# Shaping a nanobody against a Sebaldella CTA2 protein

Our starting design is a nanobody that rests all three of its binding loops on a CTA2 subfamily 1 protein from Sebaldella.

Here is the target: MLENIKSKKITGKKIRTNNNKIDEIISLWKEVPTLGLSGDIYAVYYNYESDFNGDFDFLIGSENSALKDFADIKEGKYMIWTADSQDAVGSAWQKIWNTELDRAYESDFEVYSQDGSIKIFIGIK

And here is the starting binder: QVKLEESGGGSVQAGGSLRLSCAASGHISSLSIMGWFRQVPGKEREGVARIFKLVSGTWYADSVRDRFTISQDNAKNTVYLQMNSLKLEDTAIYYCTLFPRVTSWEPSPDSVWGQGTQVTVSS

Structure prediction before any mutation:
């Protein structure tokens, strides 16, 4: 599903990583209960070196945290996938990587809503 | 609403092992934390072990570290507590818990609790 998204600032904890270092992404997720986040949880991929094969910044945060690191979700067009479980998130990313999308590679993000729903937003040119 | 059902409690001699199970009914978010608290009569409940379901991240009280292992089976919506090298001081009522949100390793008012299962360790 395609939507226009307004810009948004997410504060949280950031690492620099890539898709071949999944253990670093998992390690940041394991810290989440200690971060003091509230409301919807955002996982943001940004500051891409190149495409999904390169390095990027990865931040986990919320709209209302007091943490110092931040990610600016860019205003623009996004293709949206909905997932109803953790396994569906992985499957959605596999589909995204195998789909011919005109990706912007500015900011991409996942929203883990308080109701348990998960959405993945992929920026499109 | 989620309901929690514990099983696996009982009596065992010191040095023995037990495995507790907690089956959850209803929808469980991947951002949930499930785990175990225990209570000795007359004392406050204390945390034992917890698992962050999304990534299987774990937390253990110092008193049980390296003796107890928490794990999960997502297909059965169940968490397990393997208790090895049991000591007399591990005697307590063990409660399964669910924190529906991942905002803290500590319980909150919206946390769900099981009915409890007795573990008794004898010499």
């Amino acid at each position: 599903m395609l939507e226009n998204i307004k810009s948004k600032k997410i504060t949280g904890k950031k690492i620099r990583t890539n898709n071949n270092k999944i253990d670093e992404i998992i390690s940041l997720w394991k810290e989440v209960p200690t971060l003091g986040l509230s409301g919807d949880i955002y996982a943001v991929y940004y500051n891409y070196e190149s495409d999904f094969n390169g390095d990027f910044d990865f931040l986990i945060g919320s709209e209302n945290s007091a943490l110092k690191d931040f990610a600016d979700i860019k205003e623009g067009k996004y293709m949206i996938w909905t997932a109803d479980s953790q396994d569906a998130v992985g499957s959605a990313w596999q589909k995204i990587w195998n789909t011919e999308l005109d990706r912007a590679y500015e900011s991409d993000f996942e929203v883990y809503s308080q109701d348990g729903s998960i959405k993945i937003f992929i920026g499109i040119k | 609403q989620v309901k929690l059902e514990e099983s696996g409690g009982g009596s065992v001699q010191a040095g023995g092992s037990l495995r507790l199970s907690c089956a959850a009914s209803g929808h469980i978010s991947s951002l949930s934390i499930m785990g175990w608290f225990r209570q000795v009569p007359g004392k406050e409940r204390e945390g034992v072990a917890r698992i962050f379901k999304l990534v299987s991240g774990t937390w253990y009280a110092d008193s049980v570290r390296d003796r107890f292992t928490i794990s999960q089976d997502n297909a059965k919506n169940t968490v397990y507590l393997q208790m090895n090298s049991l000591k007399l001081e591990d005697t307590a009522i063990y409660y399964c818990t669910l924190f529906p949100r991942v905002t803290s390793w500590e319980p909150s008012p919206d946390s769900v609790w099981g009915q409890g299962t007795q573990v008794t360790v004898s010499s």

Residues are numbered sequentially along each chain, not by an antibody scheme. In CDR1, the binder's Leu31 lies against the target's Ile41 and Tyr112. CDR2 covers the target's Trp29, Lys30 and Gln86, and all three loops meet at the target's Pro33.

Nothing here is measured in a lab: every structure and every outcome comes from computation. We compare each mutant with the incumbent, the best design so far.

## 1. Position 56

We begin in CDR2 with aspartate in place of Ser56, which has no regular contact with the target. This binder is expected to bind about as avidly as the incumbent, so we keep serine. Asp56 only grazes the target's Lys30, probably too lightly for the opposite charges to help.

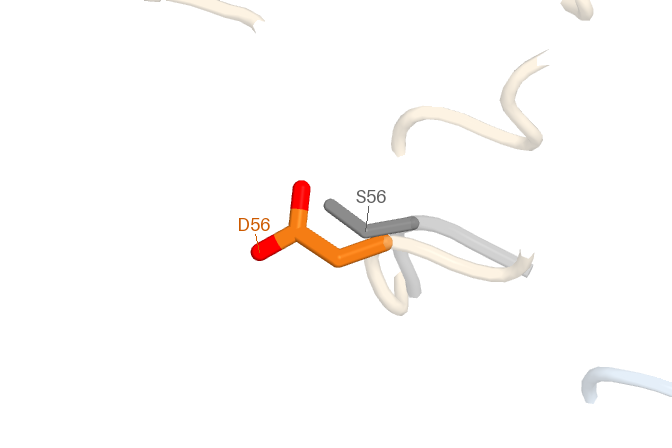
Aspartate in place of Ser56, with the old side chain gray and the new orange; target residues, otherwise blue, are too distant to appear. Here and below, any dashes link polar atoms that lie close in one sampled model; the text counts only contacts that most of the models share.

## 2. Position 31

Now take glutamine in place of Leu31, the CDR1 residue on the target's Ile41 and Tyr112. After this swap, the binder is predicted to bind more loosely, and leucine stays. The mutant has no reliable pose, but a polar amide is plausibly a poor partner for this hydrophobic patch.

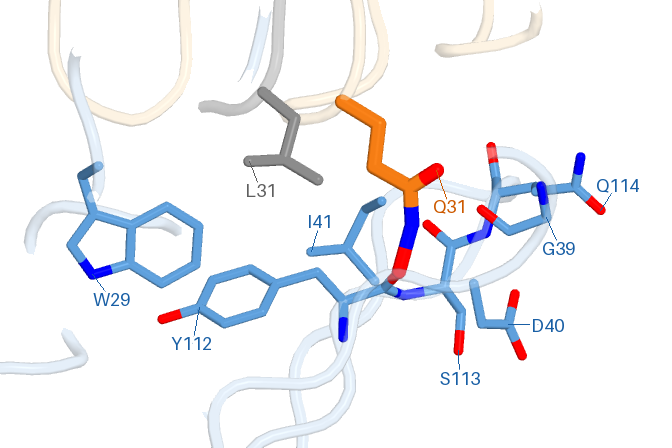
Glutamine in place of Leu31, near the target's Trp29, Ile41 and Tyr112.

## 3. Position 103

In CDR3 we try serine in place of Thr103, which brushes the target's Pro33, Leu37 and Ser38. We expect the mutant to bind about as strongly, and the incumbent stands. Ser103 skims the target's Pro33, Gly36 and Leu37, so threonine's methyl group seems dispensable.

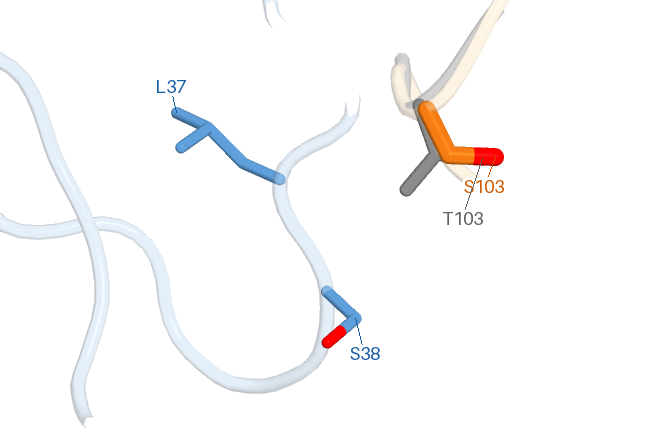
Serine in place of Thr103, beside the target's Leu37 and Ser38.

## 4. Position 104

Next door comes arginine in place of Ser104, which just reaches the target's Pro33. Next to the incumbent, this variant is predicted to bind worse, and we drop it. No dependable pose emerges; perhaps a long, charged side chain is hard to accommodate here.

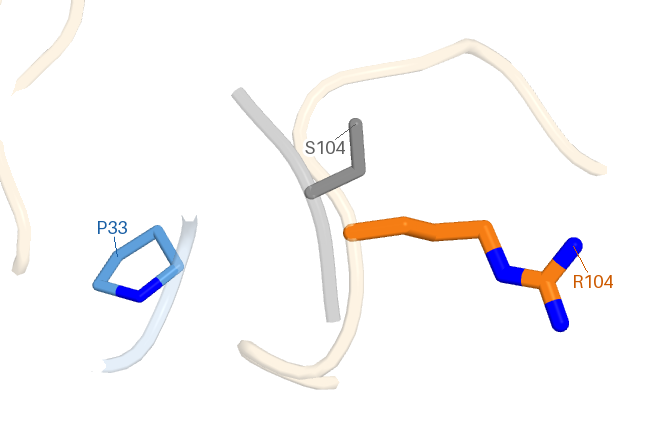
Arginine in place of Ser104, with the target's Pro33.

## 5. Position 29

Consider threonine in place of Ser29, a CDR1 residue in faint contact with the target's Gly116. The swap strengthens predicted binding, giving us a new incumbent. Thr29 settles against that glycine, and the binder's His27 gains a hydrogen bond to the backbone of the target's Asp115. Glycine leaves its backbone exposed, and the added methyl probably fills the space above it.

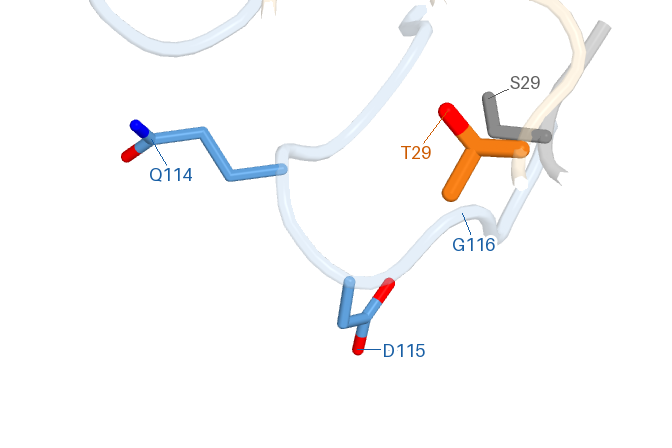
Threonine in place of Ser29, facing the target's Gln114, Asp115 and Gly116.

## 6. Position 54

Here is phenylalanine in place of Leu54, which in CDR2 contacts the target's Trp29, Gln86 and Tyr112. If this swap goes ahead, we expect the incumbent to be roughly matched, so leucine remains. Phe54 keeps those partners and the backbone hydrogen bond to Gln86, while the binder's Arg101 gains a hydrogen bond to the target's Gln114. Either hydrophobic side chain appears to serve.

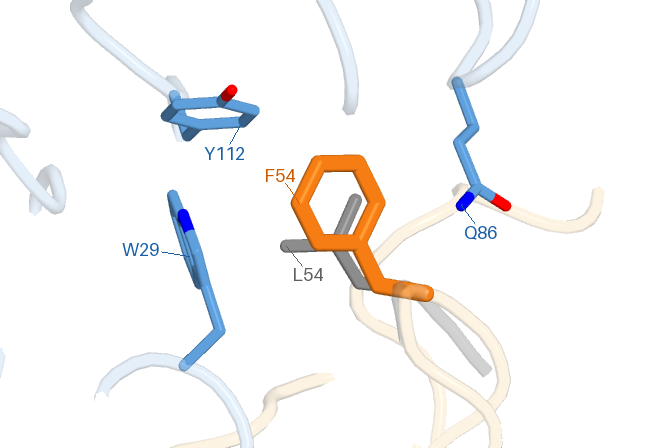
Phenylalanine in place of Leu54, among the target's Trp29, Gln86 and Tyr112.

## 7. Position 104

With Thr29 present, we revisit arginine in place of Ser104, still at the edge of the target's Pro33. This binder is expected to bind far less avidly, and we discard it. Arg104 hardly touches that proline, and the binder's Val55 loses the target's Ile26. These contacts do little to explain so large a drop.

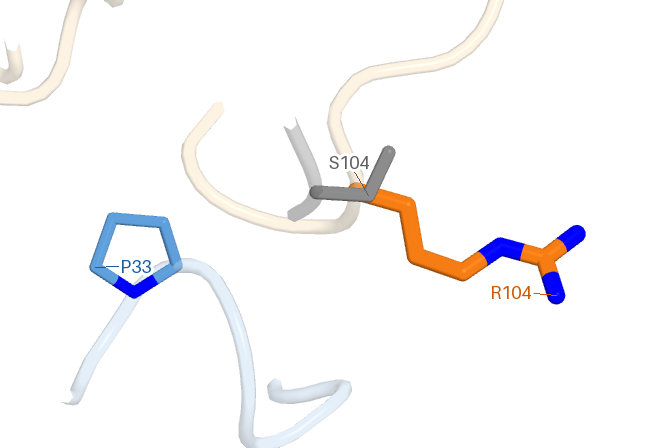
Arginine in place of Ser104 in the Thr29 design, near the target's Pro33.

## 8. Positions 30 and 103

Two swaps come together: valine in place of Ser30 and leucine in place of Thr103. The serine skims the target's Gln86 and Ile118, the threonine its Pro33, Gly36 and Leu37. Afterward, the binder is predicted to bind more loosely, so we keep neither.

Val30 makes only glancing contacts. Leu103 reaches the target's Ile41, while the binder's Val102 loses the target's Val32. Leucine may displace its neighbor, but we cannot separate the two swaps.

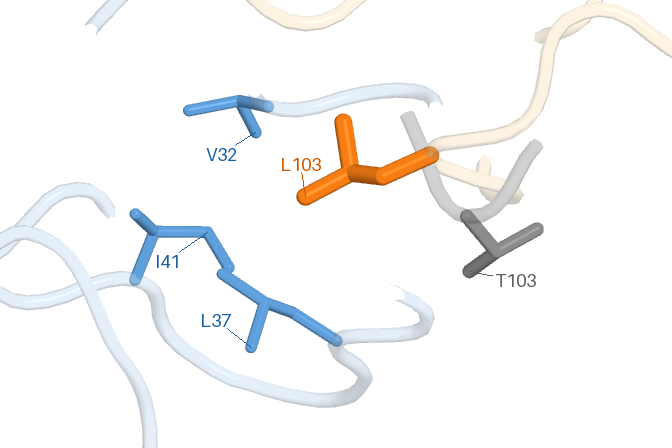
Leucine in place of Thr103, with the target's Val32, Leu37 and Ile41.

## 9. Position 103

What about asparagine in place of Thr103, on the fringe of the target's Pro33, Gly36 and Leu37? We expect about equally strong binding, and the incumbent stays. Asn103 keeps those light contacts, though the binder's Val55 leaves the target's Ile26. Small polar residues seem interchangeable here.

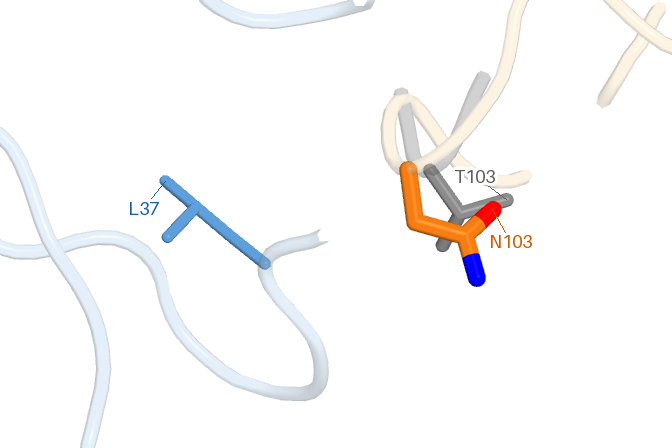
Asparagine in place of Thr103, beside the target's Leu37.

## 10. Position 30

In CDR1 we put proline in place of Ser30, which lightly touches the target's Gln86 and Ile118. Next to the incumbent, this variant is predicted to bind better, and it takes over. The new proline sits against the target's Gln86 and Gly116, although the binder's Val55 loses the target's Ile26. The ring probably supplies a compact contact surface and may also stiffen the loop.

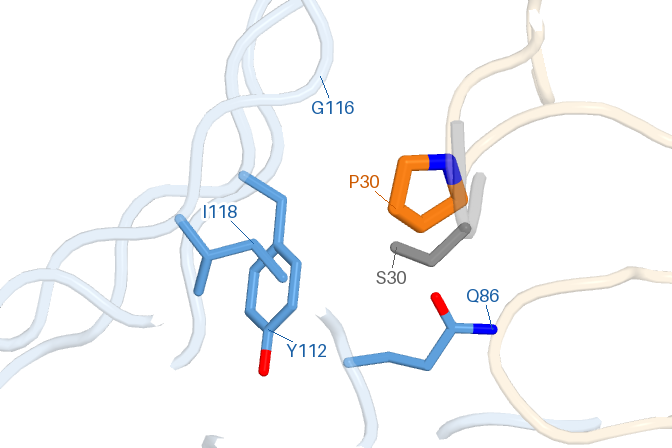
Proline in place of Ser30, among the target's Gln86, Tyr112, Gly116 and Ile118.

## 11. Positions 58 and 103

We pair glutamate in place of Thr58 with serine in place of Thr103. The CDR2 threonine has no lasting target contact, while the CDR3 one brushes the target's Pro33 and Gly36 through Ser38. Together the swaps strengthen predicted binding, and both go forward.

Glu58 stays clear of the target and Ser103 only skims it, so the contacts offer no explanation. Serine alone made little difference in an earlier design, but glutamate is untested alone, and the credit stays with the pair.

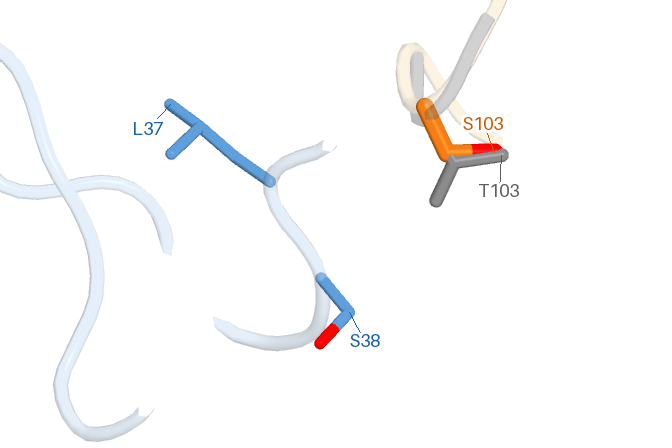
Serine in place of Thr103 in the double mutant, near the target's Leu37 and Ser38.

## 12. Position 33

Now comes phenylalanine in place of Ile33, the CDR1 residue resting on the target's Pro33. If this swap goes ahead, the incumbent is predicted to be the better binder by far, so we keep isoleucine. The mutant finds no convincing pose. Its ring may be too bulky where three loops converge.

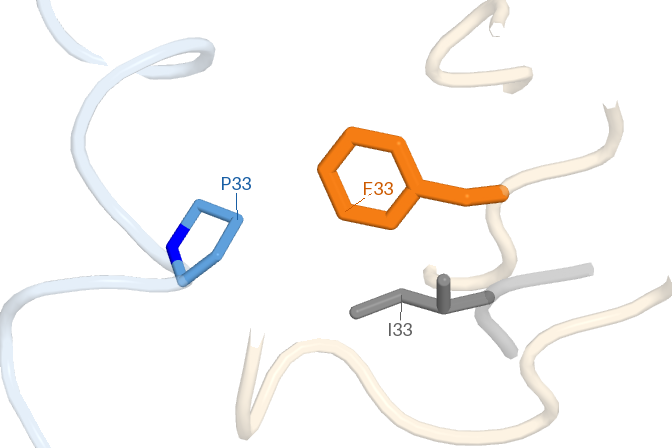
Phenylalanine in place of the binder's Ile33, with the target's Pro33.

## 13. Position 105

In CDR3, take tyrosine in place of Trp105, which also leans on the target's Pro33. This binder is expected to bind less avidly, and tryptophan stays. Tyr105 still meets the proline, but the binder's Phe52 loses the target's Val32, and its Lys53 loses a backbone hydrogen bond to the target's Gln86. The broader indole may help seat the whole binder.

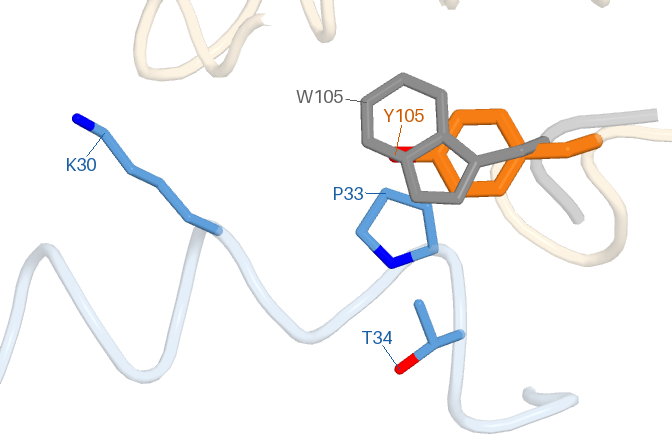
Tyrosine in place of Trp105, beside the target's Lys30, Pro33 and Thr34.

## 14. Position 99

Also in CDR3, we try aspartate in place of Phe99, which makes no consistent target contact. After this swap, the binder is predicted to bind tighter, and it becomes the incumbent. Asp99 has no steady partner on the target either. An effect on loop shape is possible, but the contacts cannot tell us.

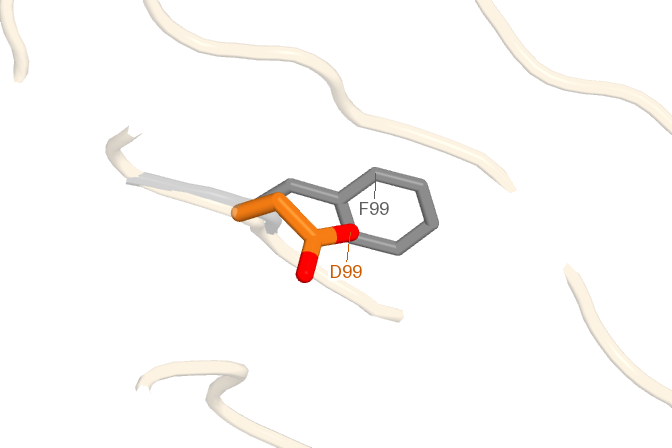
Aspartate in place of Phe99, with no target residue near enough to draw.

## 15. Position 57

In CDR2 we put aspartate in place of Gly57, which grazes the target's Lys30. We expect much weaker binding, so glycine remains.

Asp57 presses against the lysine, and the binder's Leu54 gains a backbone hydrogen bond to the target's Gln86. However, the binder's Pro30, Phe52 and Leu54 lose the target's Gly116, Val32 and Tyr112, respectively. Adding a side chain probably distorts the loop or shifts the binder, outweighing any charge attraction.

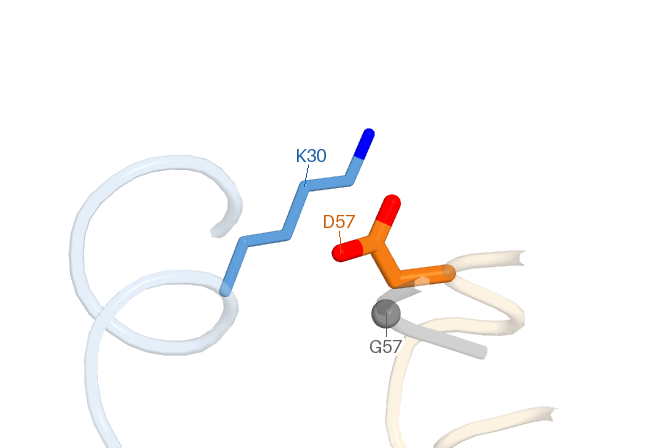
Aspartate in place of Gly57, with the target's Lys30.

## 16. Position 52

Consider tyrosine in place of Phe52, the CDR2 ring on the target's Trp29, Val32 and Pro33. Next to the incumbent, this variant is predicted to bind far worse, and we reject it. There is no trustworthy pose to inspect, but the added hydroxyl may lack room or a hydrogen-bond partner in this nonpolar spot.

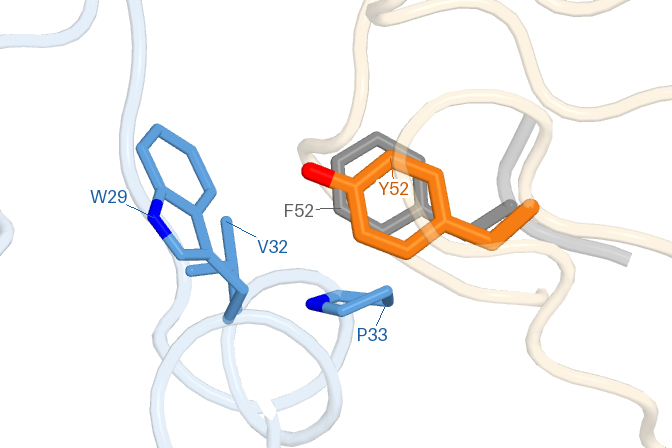
Tyrosine in place of Phe52, near the target's Trp29, Val32 and Pro33.

## 17. Position 29

We return to CDR1 with serine in place of Thr29, which sits against the target's Gly116. The swap weakens predicted binding, so threonine stays. Ser29 scarcely reaches the glycine, and the binder's His27 loses its hydrogen bond to the target's Asp115. The binder's Pro30 and Phe52 also lose the target's Gln86 and Val32, respectively. This reversal supports our reading that the methyl helps seat CDR1.

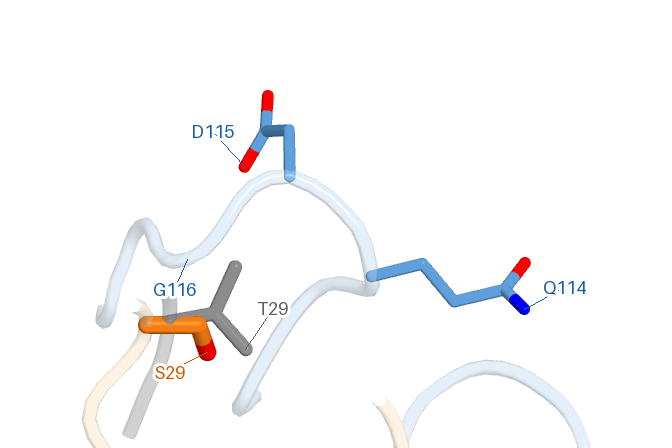
Serine in place of Thr29, facing the target's Gln114, Asp115 and Gly116.

## What this target wants

The best design is mutant 14: QVKLEESGGGSVQAGGSLRLSCAASGHITPLSIMGWFRQVPGKEREGVARIFKLVSGEWYADSVRDRFTISQDNAKNTVYLQMNSLKLEDTAIYYCTLDPRVSSWEPSPDSVWGQGTQVTVSS

It carries Thr29, Pro30, Glu58, Asp99 and Ser103. Its modelled interface is confident, and it is predicted to bind far better than the starting design.

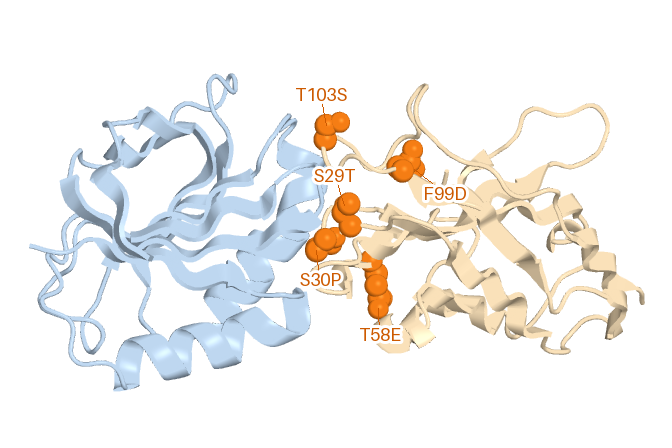
The final complex, with the target pale blue, the binder pale orange and the changed side chains as orange spheres.

The predictions favor a close-fitting, hydrophobic cover for the target's helix from Trp29 to Pro33, supplied by the binder's Ile33, Phe52, Val55, Val102 and Trp105. They favor leucine at binder position 31 for the target's Ile41 and Tyr112, and accept leucine or phenylalanine at 54. Along the target's Asp115 and Gly116, they prefer the binder's compact Thr29 and Pro30, with His27 hydrogen-bonding to the backbone.

At the binder's margins, small polar residues suit position 103. Asp99 and the Glu58 and Ser103 pair are favored for reasons the contacts leave open.

The predictions argue against glutamine at binder position 31, phenylalanine at 33, tyrosine at 52 or 105, aspartate at 57 and arginine at 104. Around the target's Pro33, even a chemically similar side chain can be a poor fit.